# Nanobody substitutions at the surface of ribonuclease VapC

The surface that this nanobody covers on the bacterial ribonuclease VapC is mostly helical, with a short glycine-containing loop and a mixture of nonpolar and charged side chains. The binder is a single antibody domain of 123 residues, with binding loops CDR1, CDR2 and CDR3. All structures and binding outcomes here are computed predictions, not measurements.

Target sequence: MIVVDTSVVVRLVVGGRDGAEAARLFRQDPEWAGPAILISGVRRVLLGLVRRGSLTVEQAKAMCDDAALALGGRIVTVPSARVIDAALECGLSAEQAEFVVVARELGVPLATGDRAALSAARDVAIWVGTG

Starting binder: EVQLLESGGGEVQPGGSLRLSCAASGFTFSLSSMSWYRQAPGKQREWVSTIGIRGSTFYAESVKGRFTISRDNAKNTLYLQMSSLRAEDTAVYYCAKNNGFATLPSESAVDYWGQGTLVTVKP

The predicted pose of the binder on its target:
């Protein structure tokens, strides 16, 4: 089991240059988990791509369903107090800190394509990308 | 070792039909999106169609309504049913295994290519 953030899920379902690394992670550990805000983040990113003309509506809907399949209902809630503590400790937003807290609570890595999360949460964060 | 073996190519008259098959092995077929590409003589390889892991289908505009992609996960086989064939459809057709779930029509998303099967539509 591994916790993933929005960047990693989007790379898995959209593909492209960084998609190969996300796909390799999924082959190694197909039990992806995350907080409920992850699902909302994926929707926001894919809808933005539709509005910019980079995806069709049909593609974005299919990609949202693929993201749900990868998570397999492994949606984890964490105490607000721990999220506030982690956000202040790490210098992260509440949303970013929630992913960190989920990974800490489960005792598993957080896979991220976000350099800020990678450097701020070194105890759990692992890099997913070509660089 | 990943293997993709295309079959079903041949000669047809304009307006005819063919069914291409791609036998896949060496990976978890049901967890990969799969595509067909084609390359006409002297031209760049072009995307034809993609089928996702949940069976969502996508087509290049030039083949919409004439071609149908499908998959049989029990047999590890990808299909392309081609109908209303035209001379411009003459090409070598390639089976492609994509990176995981990726459904965008980009060769950068392709992990492995088959050897190809020739489809010739007579003038």
């Amino acid at each position: 089991m591994i916790v993933v953030d929005t960047s990693v899920v989007v790379r898995l379902v959209v593909g492209g240059r960084d998609g190969a690394e996300a796909a390799r992670l999924f082959r190694q550990d197909p039990e992806w988990a995350g907080p409920a805000i992850l699902i909302s983040g994926v929707r926001r990113v894919l809808l933005g791509l539709v509005r910019r003309g980079s995806l069709t509506v049909e593609q974005a809907k299919a990609m949202c369903d693929d993201a749900a399949l990868a998570l397999g209902g492994r949606i984890v809630t964490v105490p607000s107090a721990r999220v506030i503590d982690a956000a202040l400790e790490c210098g992260l937003s509440a949303e970013q800190a929630e992913f960190v807290v989920v990974a800490r609570e489960l005792g598993v890595p957080l896979a991220t394509g976000d350099r800020a999360a990678l450097s701020a949460a070194r105890d759990v964060a692992i890099w997913v990308g070509t660089g | 070792e990943v293997q993709l073996l295309e079959s079903g190519g041949g000669e047809v008259q304009p307006g005819g039909s063919l069914r291409l098959s791609c036998a896949a092995s060496g990976f978890t077929f049901s967890l990969s999106s799969m595509s067909w590409y084609r390359q006409a003589p002297g031209k760049q390889r072009e995307w034809v169609s993609t089928i996702g892991i949940r069976g969502s289908t996508f087509y290049a505009e030039s083949v919409k309504g004439r071609f149908t992609i499908s998959r049989d996960n029990a047999k590890n086989t990808l299909y392309l049913q081609m109908s209303s064939l035209r001379a411009e459809d003459t090409a070598v057709y390639y089976c492609a295994k994509n990176n995981g779930f990726a459904t965008l029509p980009s060769e950068s998303a392709v992990d492995y290519w088959g050897q190809g099967t020739l489809v010739t539509v007579k003038p």

Residues are numbered sequentially along each chain, not by an antibody scheme. Each variant is made from the running best, initially the starting binder, and compared with it.

## CDR3 and the CDR1 and CDR2 contacts beside it

N99T + S108D alters CDR3, where Asn99 rests against target Ala20 and Ser108 grazes target Gly16. If the pair is introduced, binding is predicted to stay about the same, and the running best is unchanged. Thr99 keeps the Ala20 contact, which suggests that another small polar residue can serve here, while Asp108 settles against Gly16.

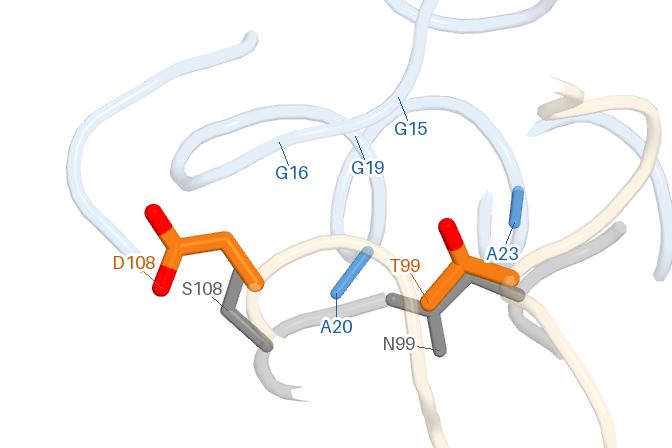
N99T + S108D near target Gly16 and Ala20, with old side chains in gray, new ones in orange and target residues in blue. In every panel, a dashed line is a polar contact in that particular model; the text goes by what most predictions agree on, which may be fewer bonds.

R54N replaces a CDR2 arginine that lies against target Asp65 and Leu69 and forms a salt bridge with Asp65. Set against the running best, its predicted binding is equivalent, and it is not kept. Asn54 hydrogen bonds to target Asp66, which may offset the loss of the arginine's contacts.

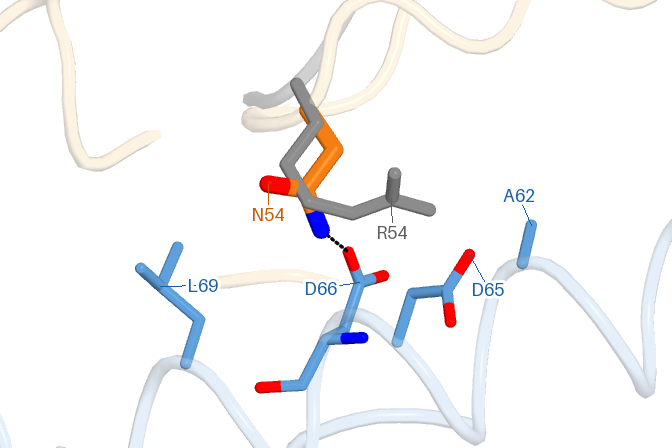
R54N beside target Asp65, Asp66 and Leu69.

L31D + R54K changes the same arginine along with CDR1 Leu31, which contacts target Phe26. In the model, this variant engages the target far less strongly than the running best does. It cannot be placed reliably, so its contacts are unknown. Lysine preserves the positive charge, whereas aspartate puts a carboxylate where leucine meets an aromatic ring. L31D is thus the likelier cause, although neither substitution is isolated.

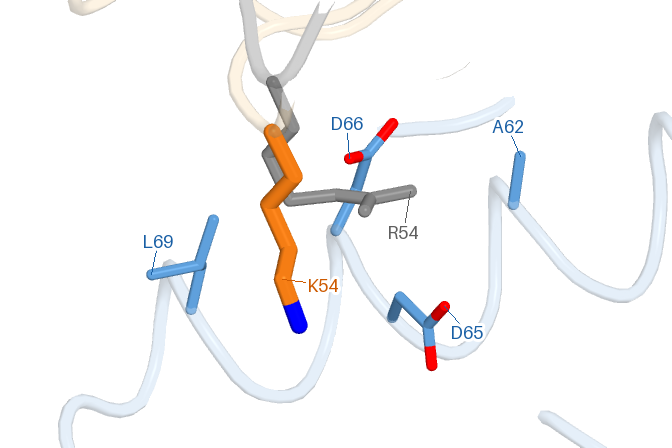
R54K with target Ala62, Asp65, Asp66 and Leu69.

S108N exchanges the CDR3 serine that lightly brushes target Gly16. The substitution is expected to make the binder bind no differently, and it is set aside. Asn108 has no lasting contact with the target, consistent with a position at the rim of the interface.

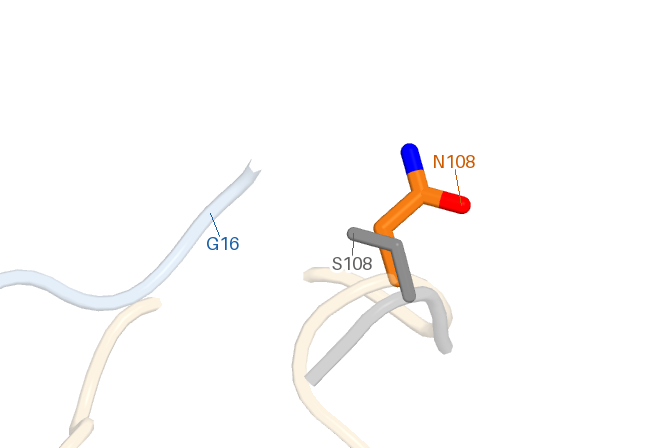
S108N near target Gly16.

R54H puts histidine in place of the arginine that reaches target Asp65 and Leu69. With this substitution, binding is predicted to weaken, and no dependable bound arrangement emerges. Loss of charge alone is an unlikely explanation, since asparagine is tolerated. The rigid ring may instead fit poorly against this helix.

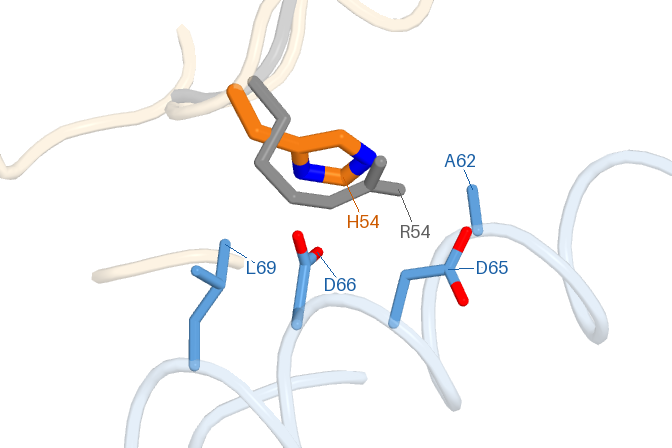
R54H alongside target Asp65, Asp66 and Leu69.

I53V + N99D shortens CDR2 Ile53, which touches target Leu69, and puts an acid in place of Asn99 beside target Ala20. Its computed binding is judged far worse, so the starting binder remains the running best. The complex is too uncertain for contacts to be read. Reduced nonpolar packing or the cost of partly burying a short carboxylate could each contribute.

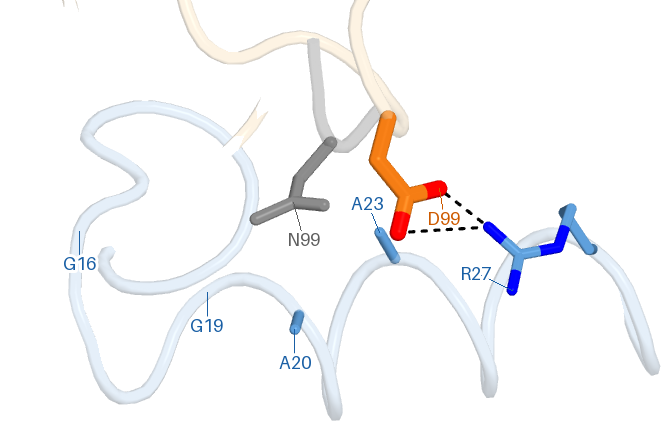
N99D among target Gly16, Ala20, Ala23 and Arg27.

## CDR3 across the target helices

T103I + S108E changes two loosely engaged CDR3 residues: Thr103 skims target Val13 and Met63, and Ser108 skims target Gly16. The variant is modelled to engage the target more strongly and becomes the running best. Ile103 sits against Met63, while Glu108 only brushes target Gly16 and Arg17. A larger nonpolar side chain plausibly suits the methionine, and the acid may be attracted to Arg17, but the credit cannot be divided.

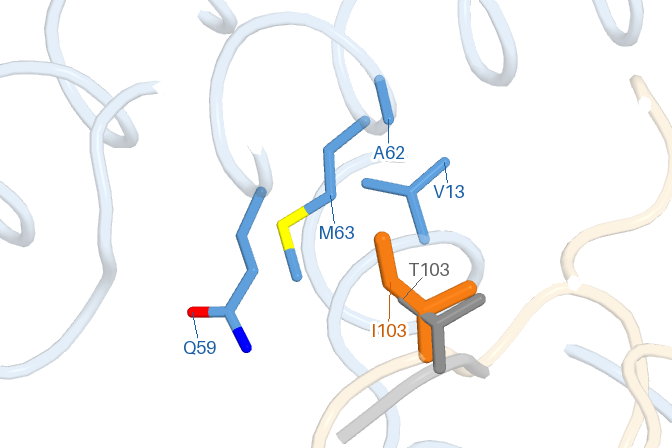
T103I with target Val13, Gln59 and Met63.

A102F + L104F introduces two aromatic rings into CDR3. Ala102 lies just within reach of target residues Leu12 to Gly15, and Leu104 contacts target Val14. The pair is predicted to make binding far worse and is dropped. The binder finds no well-defined position, possibly because one or both rings are too large for the space between CDR3 and the target.

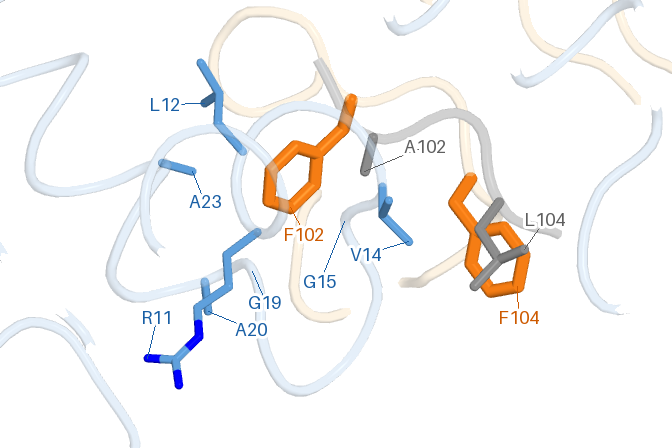
A102F + L104F near target Leu12, Val14, Gly15 and Ala20.

S33T + N99E alters CDR1 Ser33, which has no persistent target contact, and Asn99, next to target Ala20. If both are introduced, binding is expected to stay about the same, and neither is carried forward. Glu99 still touches Ala20 and hydrogen bonds to its backbone, and binder Ile53 gains contact with target Asp66. The cost of stripping water from the carboxylate may cancel these gains. Negative charge at position 99 is, however, tolerated in this setting.

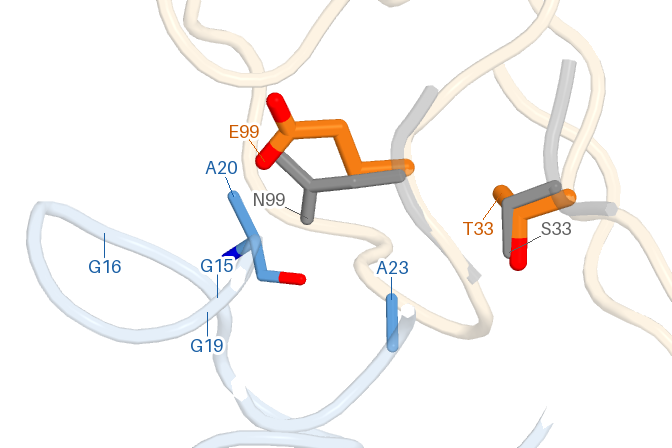
S33T + N99E with target Gly16, Gly19 and Ala20.

N99K puts a positive charge in place of the same asparagine beside target Ala20. Compared with the running best, its predicted binding is worse, and it is not kept. Lys99 still meets Ala20, so the contacts do not explain the decline. Repulsion is one possibility, since binder Lys97 already lies close to target Arg27.

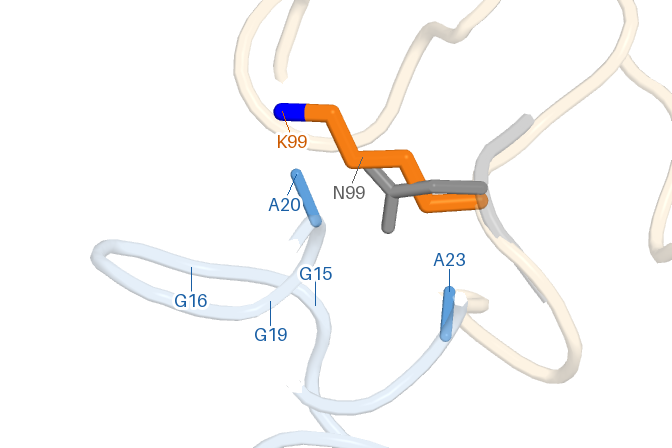
N99K near target Gly19, Ala20 and Ala23.

F58T + G100I removes the CDR2 ring that lies on target Glu58 and Gln59 and adds a side chain to CDR3 Gly100, which grazes target Ala23. This variant is predicted to engage the target far less strongly than the running best, which stands. Its placement is unresolved. Threonine may cover too little of the helix, and isoleucine may crowd the target or strain a loop shape that depends on glycine.

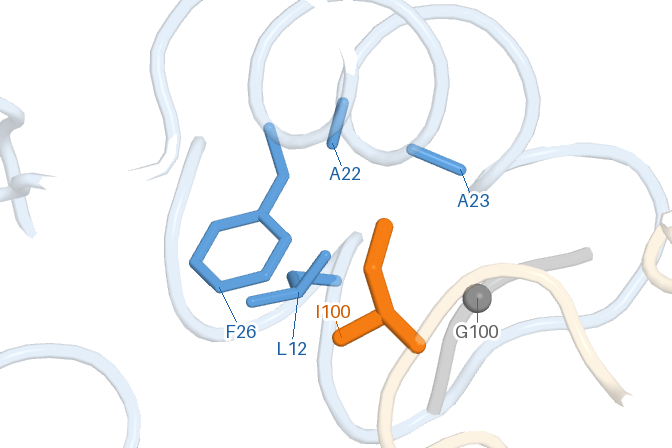
G100I with target Leu12, Ala22, Ala23 and Phe26.

## The target loop at Gly16

A109D replaces a CDR3 alanine that makes only slight contact with target Gly16. The substitution is predicted to make the binder bind far better, and it joins T103I + S108E in the running best. Asp109 hydrogen bonds to the Gly16 backbone. Elsewhere, binder Glu108 gains a hydrogen bond to the backbone of target Arg17, and binder Ile53 and Leu104 gain contacts with target Asp66 and Gln59, respectively. Glycine leaves its backbone accessible to a short carboxylate, and anchoring this loop probably helps seat the rest of the binder.

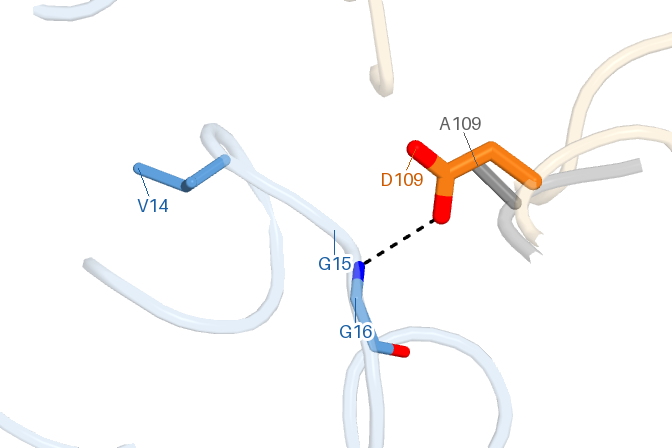
A109D beside target Val14, Gly15 and Gly16.

## CDR2 along the acidic helix

F58Y adds a hydroxyl to binder Phe58, whose ring rests on target Glu58 and Gln59. If it is introduced, binding is predicted to weaken, so phenylalanine stays. Tyr58 only skims those residues and target Ala62, suggesting that the hydroxyl displaces the ring. Binder Arg54 gains a hydrogen bond to the Ala62 backbone and a salt bridge with target Asp66, but these apparently do not compensate.

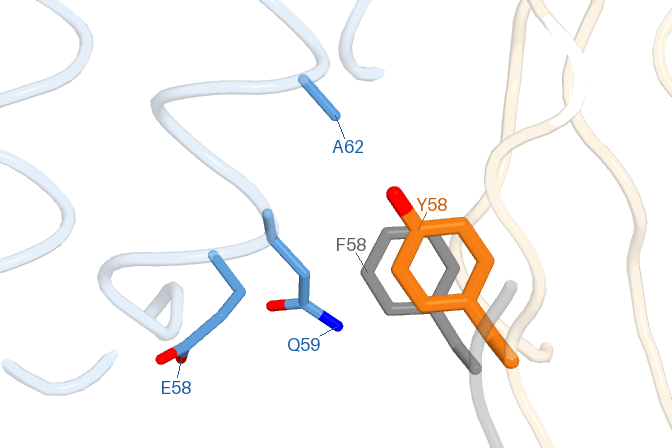
F58Y with target Glu58, Gln59 and Ala62.

F58M swaps the same ring on target Glu58 and Gln59 for a flexible nonpolar chain. Its modelled binding is judged far worse than that of the running best. Met58 retains only the Gln59 contact, and binder Ile103 loses its own contact with Gln59. Together with the tyrosine result, this suggests that the site prefers a flat, wholly nonpolar ring.

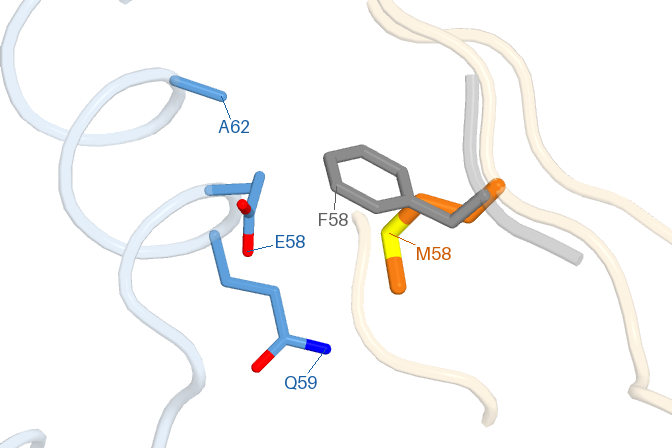
F58M near target Glu58, Gln59 and Ala62.

R54G removes the side chain of binder Arg54, which in the running best touches target Asp65 and Leu69 without a salt bridge. The variant is computed to engage the target more strongly and becomes the running best. The Gly54 backbone hydrogen bonds to target Asp66, binder Phe58 reaches target Ala62, and binder Asn99 hydrogen bonds to target Arg27. In exchange, binder Ile103 leaves target Gln59, and binder Glu108 loses its hold on target Gly16 and Arg17. Glycine may let CDR2 approach the helix more closely. That reading fits the tolerated asparagine and the disfavored histidine, although both are assessed in the starting binder.

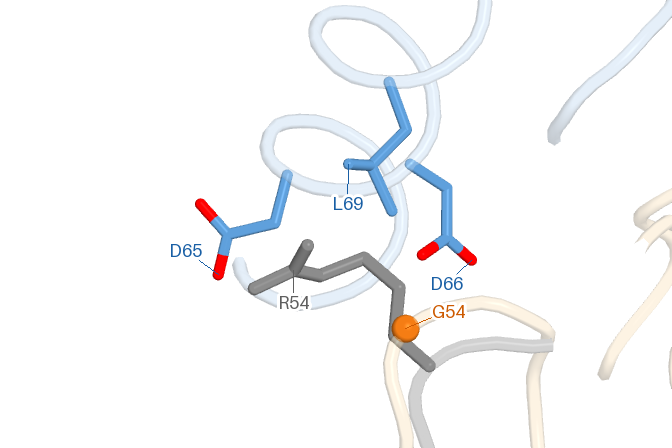
R54G beside target Asp65, Asp66 and Leu69.

## The whole interface

The best design overall carries R54G + T103I + S108E + A109D. Its predicted binding is far better than that of the starting binder, and its interface is modelled with confidence.

Final binder: EVQLLESGGGEVQPGGSLRLSCAASGFTFSLSSMSWYRQAPGKQREWVSTIGIGGSTFYAESVKGRFTISRDNAKNTLYLQMSSLRAEDTAVYYCAKNNGFAILPSEEDVDYWGQGTLVTVKP

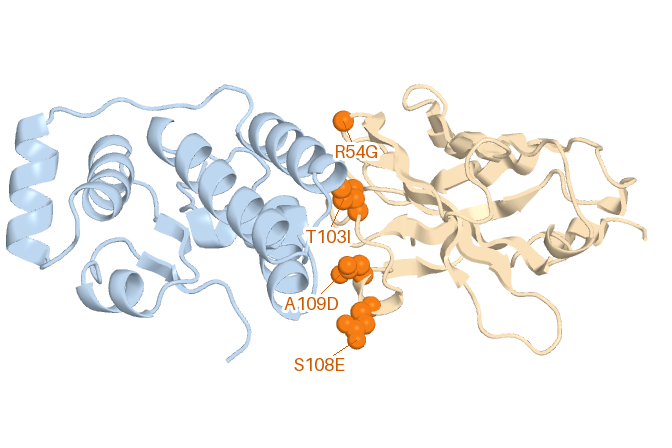
The final complex, with the target in pale blue, the binder in pale orange and the side chains that differ from the start as orange spheres.

The predictions favor a binder with a nonpolar center. Binder Phe101, never varied here, contacts target Leu12, Val13, Phe26, Asp66 and Ala70. Binder Ile103 and Leu104 cover target Met63, while Leu31 meets target Phe26 and Ile53 meets target Leu69. Substitutions at these four aliphatic positions come only in pairs, so their individual needs are less certain. The evidence is more direct at binder position 58, where phenylalanine is preferred to tyrosine and methionine.

Around this center, the predictions favor hydrogen bonds involving backbone: aspartate at binder position 109 for target Gly16, and glycine at position 54 for target Asp66. A small polar residue suits position 99, and position 108 accepts several polar side chains. Histidine at 54 and lysine at 99 are best avoided. On the evidence of paired substitutions, so are an acid at 31, valine at 53 combined with aspartate at 99, and added bulk at 100, 102 and 104.